User: The target is an Spx/MgsR family RNA polymerase-binding regulatory protein from Enterococcus.

Target sequence: MITTVYTSHSSTSSRKAIQWFRDEEIPFREIRVTKDGVTRQQLIELLQLSDNGLEDLLKKKIDIEMINELSLSEAIELIVQKPDMLKAPIICNGKSILIGFNDEAIRMFIPREYRLFKLII

Starting antibody Fv, heavy (HC) and light (LC) chains each numbered sequentially: VH: EVQLQQSGPELVKPGASVKVSCKASGYTFKSYNMYWVKQSHGKSLEWIGYILPSLKVPSYNQKFKGKATLTVDKSSSTAFMHLNSLTSEDSAVYYCARHRKKNRRKRMYWGQGTSVTVSS VL: DIVLTQSPASLAVSLGQRATISCKASQSLFELFVNYLNWYQQKPGQPPKLLIYAATNLESAIPARFSGSGSGTDFTLNIHPVQEEDAATYYCQQDFELPYTFGGGTKLEIK

Reply: None of these binders has been made or tested; all structures and binding effects are predictions.

User: Does LC E59A make the binder less effective?

Reply: No, it is predicted to be about equally effective. Neither glutamate nor alanine keeps a steady contact with the target here, so the starting design remains the reference.

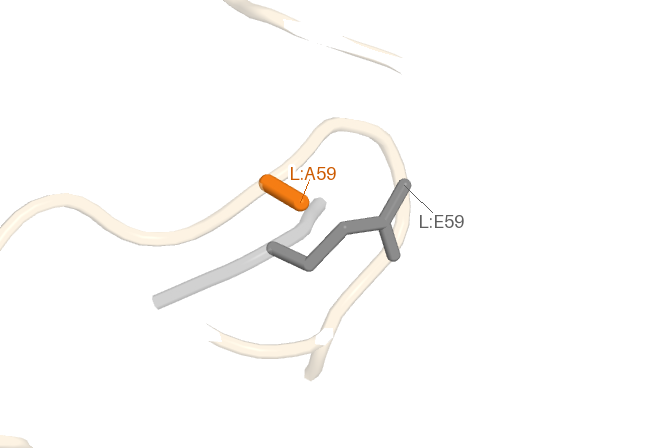
LC E59A, with no target residue close enough to draw; close-ups show old side chains gray, new ones orange and target residues blue. These views use one predicted model apiece and draw its polar contacts as dashes; the text counts only contacts that most of the models share.

User: How does HC N33D compare with the reference in affinity?

Reply: It is predicted to fall far short. HC Asn33 hydrogen-bonds to target Glu74, whereas the aspartate design has no reliable docked structure. Placing one carboxylate beside another probably causes repulsion.

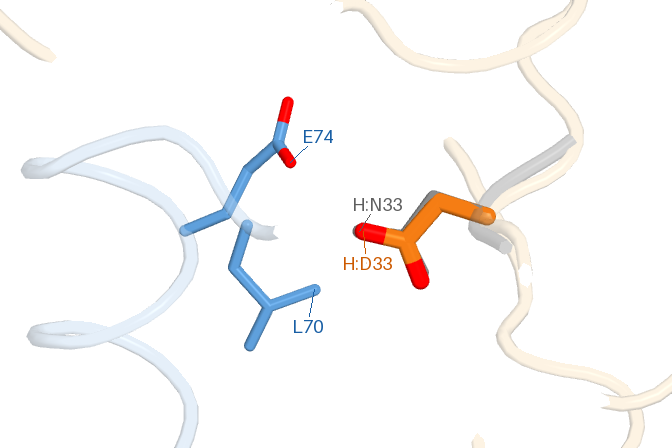
HC N33D laid onto the reference pose, with target Leu70 and Glu74.

User: What's the binding outcome of HC N33L?

Reply: A large predicted reduction. Leucine rests against target Leu70 and Glu74 but cannot hydrogen-bond. Although new contacts form elsewhere, HC Tyr32, His99 and Lys101 lose interactions with target Glu69. Both replacements lack asparagine's side-chain donor, which suggests Glu74 needs one.

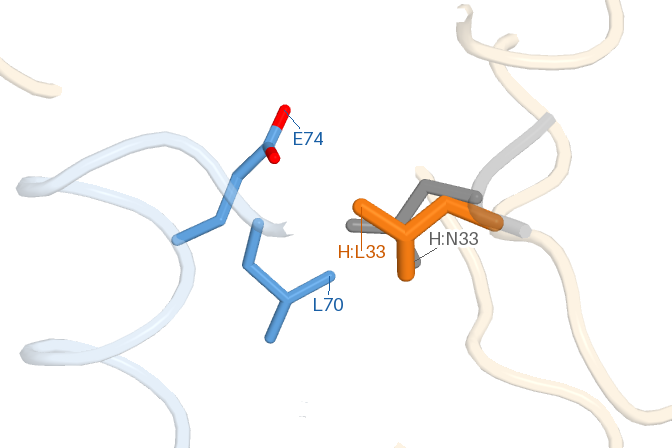
HC N33L with target Leu70 and Glu74.

User: Does HC R100S weaken binding?

Reply: No, predicted binding improves, and this becomes the reference. Arginine and serine both only graze target Glu69, while LC Leu32 gains contact with target Ile44. Removing a bulky side chain may let the loop settle, but the contacts give no clear explanation.

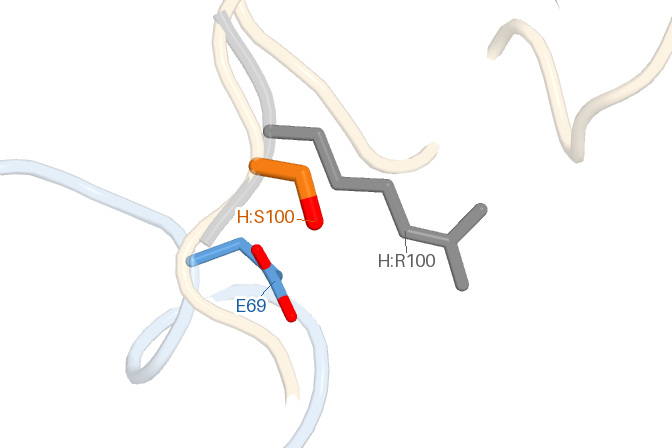
HC R100S with target Glu69.

User: How does LC E31V compare?

Reply: It outperforms the reference in predicted affinity and is carried forward. Like the glutamate, valine lies against target Ile44, and a nonpolar side chain probably suits that hydrophobic neighbor better. LC Leu98 also picks up contact with target Ser73.

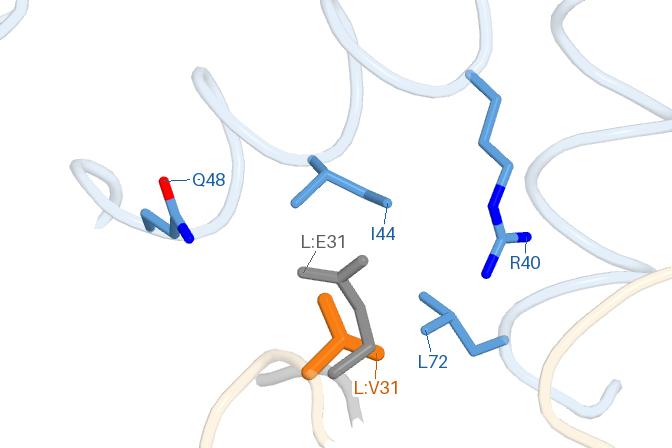
LC E31V with target Arg40, Ile44, Gln48 and Leu72.

User: What's the outcome of LC Y100M?

Reply: A predicted reduction. The tyrosine hydrogen-bonds to target Ser71 and Glu74 and leans on Glu74. Methionine, with neither ring nor hydroxyl, holds no lasting contact, and the backbone of LC Phe96 loses its bond to target Ser73.

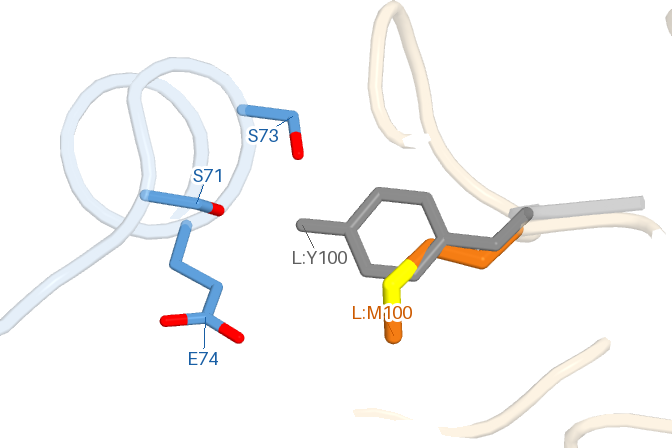
LC Y100M with target Ser71, Ser73 and Glu74.

User: Does HC S31K make binding less effective?

Reply: No, it is predicted to be about as effective, so the reference stays. Serine only brushes target Met66, while lysine forms a salt bridge with target Asp63. Competition from water may cancel the benefit.

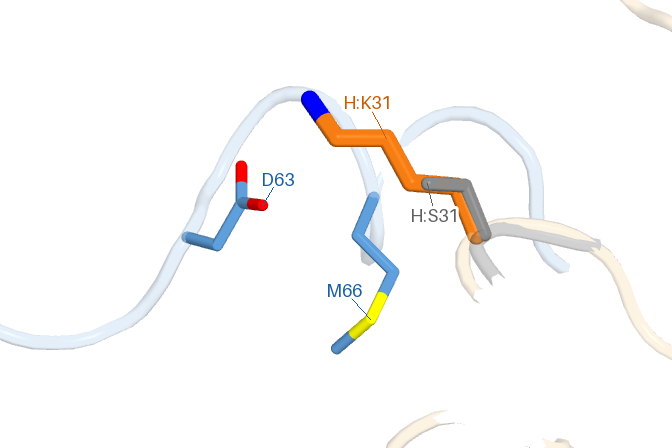
HC S31K with target Asp63 and Met66.

User: How does a design combining HC S100G, LC F96V and LC L98I compare?

Reply: It falls short of the reference in the predictions. HC Gly100 still hardly reaches target Glu69. LC Val96 keeps the backbone bond to target Arg40 but loses the one to Ser73, and LC Ile98 retains target Glu77 while losing Ser73. HC His99 gains contact with target Ser71. The looser hold on Ser73 may matter, but no single substitution can be blamed.

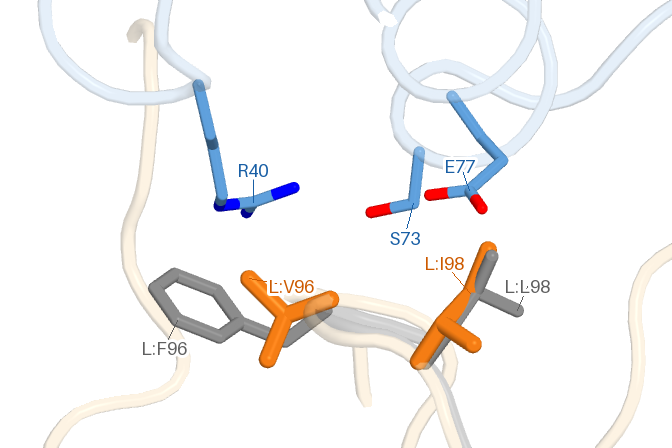
LC F96V and L98I with target Arg40, Ser73 and Glu77.

User: What's the binding outcome of LC D95G?

Reply: A predicted reduction. Both residues make only marginal contact with target Ser73, so the contacts don't explain it. Glycine might loosen the loop carrying LC Phe96 and Leu98.

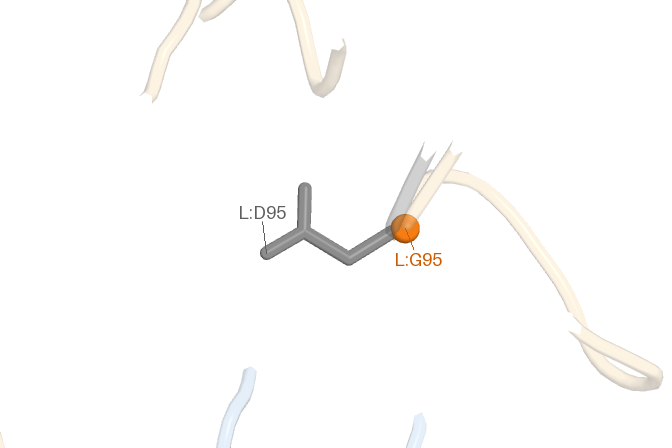
LC D95G, with no target residue close enough to draw.

User: Do HC V57Y, S59F and K101Q together weaken binding?

Reply: No, they strengthen predicted binding, giving a new reference. HC Val57 has no steady contact, whereas tyrosine hydrogen-bonds to target Glu77 and lies against Glu77 and Gln81. HC Phe59 also rests on Glu77, which serine scarcely reaches in the previous reference. HC Gln101 preserves lysine's contacts: hydrogen bonds to the backbone of target Asn68 and Leu70, plus packing and a bond from its own backbone to Glu69. The rings plausibly help by covering more of the helix, though no substitution is isolated.

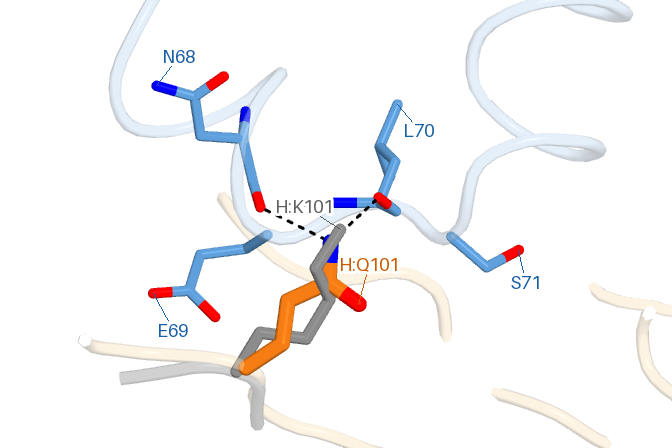
HC K101Q with target Asn68, Glu69, Leu70 and Ser71.

User: How does LC L98I alone compare?

Reply: Its predicted affinity falls short of the reference. Isoleucine keeps leucine's contacts with target Ser73 and Glu77, while HC Tyr57 leaves Glu77 and hydrogen-bonds to target Gln81. Branching nearer the backbone may fit less well, but the cause is uncertain.

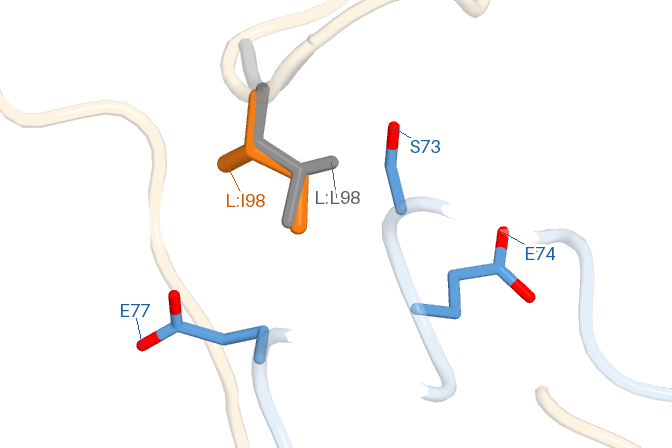
LC L98I with target Ser73, Glu74 and Glu77.

User: What's the outcome of HC L55F?

Reply: No meaningful predicted shift, so leucine stays. Phenylalanine keeps the contact with target Leu78 and adds Met66 and Lys82, but HC Tyr57 loses its hold on target Glu77. The gain and loss may cancel.

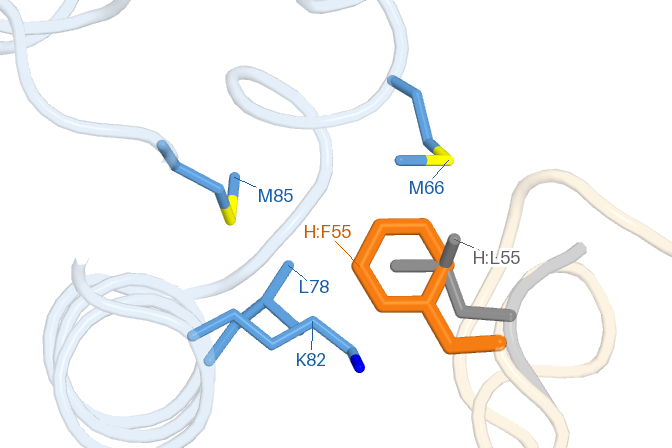
HC L55F with target Met66, Leu78, Lys82 and Met85.

User: Does LC Y100R make the binder less effective?

Reply: Yes, it is predicted to be less effective. Arginine forms a salt bridge with target Glu74 but gives up tyrosine's packing there and its bond to Ser71. LC Phe96 again loses its bond to target Ser73, and HC Tyr57 its packing on Glu77. As with methionine, the ring and hydroxyl seem hard to replace.

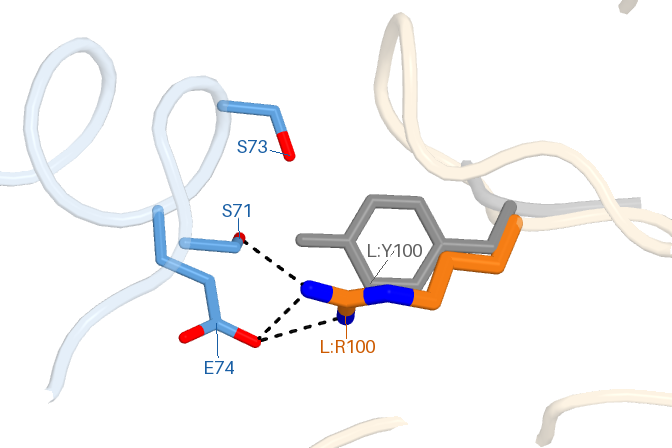
LC Y100R with target Ser71, Ser73 and Glu74.

User: How does the combination of HC Q101R, LC D95E and LC L98I compare?

Reply: It is predicted to fall far short. No dependable pose emerges, so the new contacts are unknown. In the reference, HC Gln101 grips target Asn68 to Leu70, LC Asp95 grazes target Ser73, and LC Leu98 meets Ser73 and Glu77. L98I alone costs less, suggesting that one or both longer side chains add to the damage.

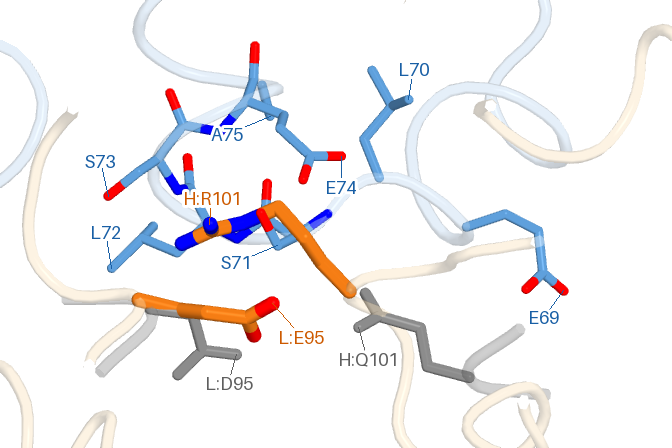
HC Q101R and LC D95E laid onto the reference pose, with target Glu69 through Ala75.

User: What's the outcome of HC N33D in the current reference?

Reply: Again a large predicted reduction. HC Asn33 now touches target Leu70 as well as bonding to Glu74, and aspartate leaves the binder without a reliable pose. The improvements elsewhere apparently cannot offset the likely charge repulsion.

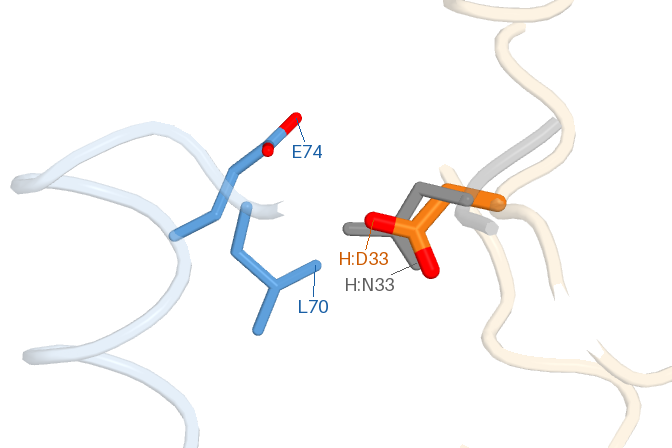
HC N33D with target Leu70 and Glu74.

User: Does HC M34L weaken binding?

Reply: No, predicted binding is about equal, and methionine stays. Neither residue engages the target steadily. HC Tyr57 loses its packing on target Glu77 at no evident cost.

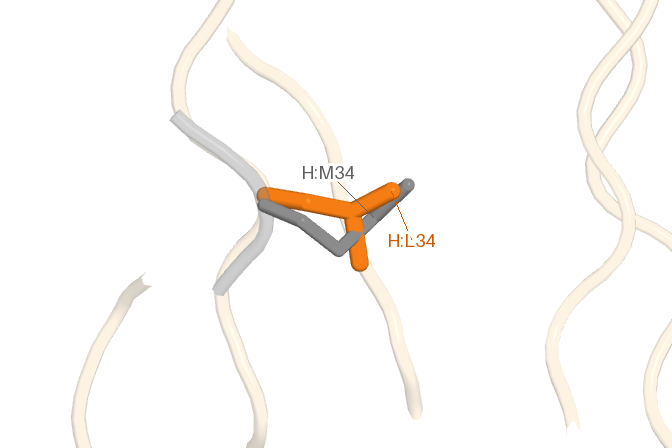
HC M34L, with no target residue close enough to draw.

User: How does HC S31K compare with the current reference?

Reply: It matches it closely in predicted affinity and is not kept. Lysine replaces serine's glancing contact with target Met66 with salt bridges to target Asp63 and Glu65. Again, the cost of shedding water may offset the attraction.

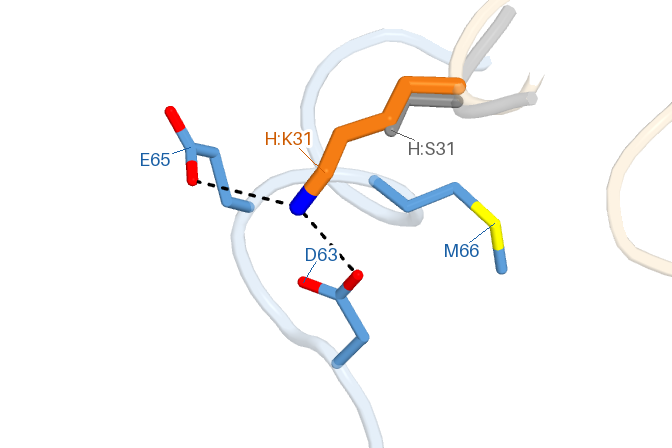
HC S31K with target Asp63, Glu65 and Met66.

User: Which design is best overall?

Reply: The one carrying HC V57Y, S59F, R100S and K101Q with LC E31V. It is predicted to bind far better than the start, with a confidently modelled interface.

Its sequence is: VH: EVQLQQSGPELVKPGASVKVSCKASGYTFKSYNMYWVKQSHGKSLEWIGYILPSLKYPFYNQKFKGKATLTVDKSSSTAFMHLNSLTSEDSAVYYCARHSQKNRRKRMYWGQGTSVTVSS VL: DIVLTQSPASLAVSLGQRATISCKASQSLFVLFVNYLNWYQQKPGQPPKLLIYAATNLESAIPARFSGSGSGTDFTLNIHPVQEEDAATYYCQQDFELPYTFGGGTKLEIK

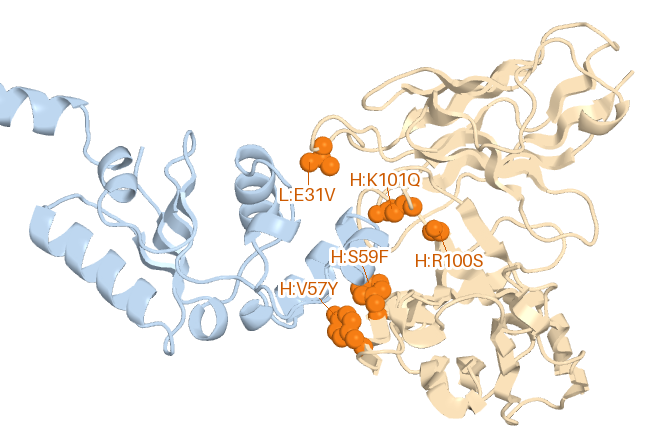
The final complex, with the target pale blue, the binder pale orange and side chains that differ from the start as orange spheres.

User: What does this target want from a binder?

Reply: The predictions favor neutral hydrogen-bond donors and aromatic rings around target Glu74, supplied by HC Asn33, Tyr35 and Tyr50 and LC Tyr100. Along the same helix, they favor HC Tyr57 and Phe59, introduced together with Gln101, and LC Leu98 against target Glu77. HC position 55 accepts leucine or phenylalanine against target Leu78.

Target Asn68 to Leu70 offer backbone hydrogen bonds to HC His99 and Gln101. Beside them, HC Ser100 is favored over arginine; in the final model it and HC Lys102 both engage target Glu69. The patch of target Ile44, Leu47 and Leu72 suits nonpolar surfaces from LC Val31, Leu32 and Tyr36, while the backbone of LC Phe96 holds target Arg40 and Ser73.

The predictions disfavor aspartate or leucine at HC 33, methionine or arginine at LC 100, isoleucine at LC 98 and glycine at LC 95. Although this surface is acidic, added salt bridges bring no predicted gain at either position tried, so the modelled preference is for close fit and well-placed hydrogen bonds over extra positive charge.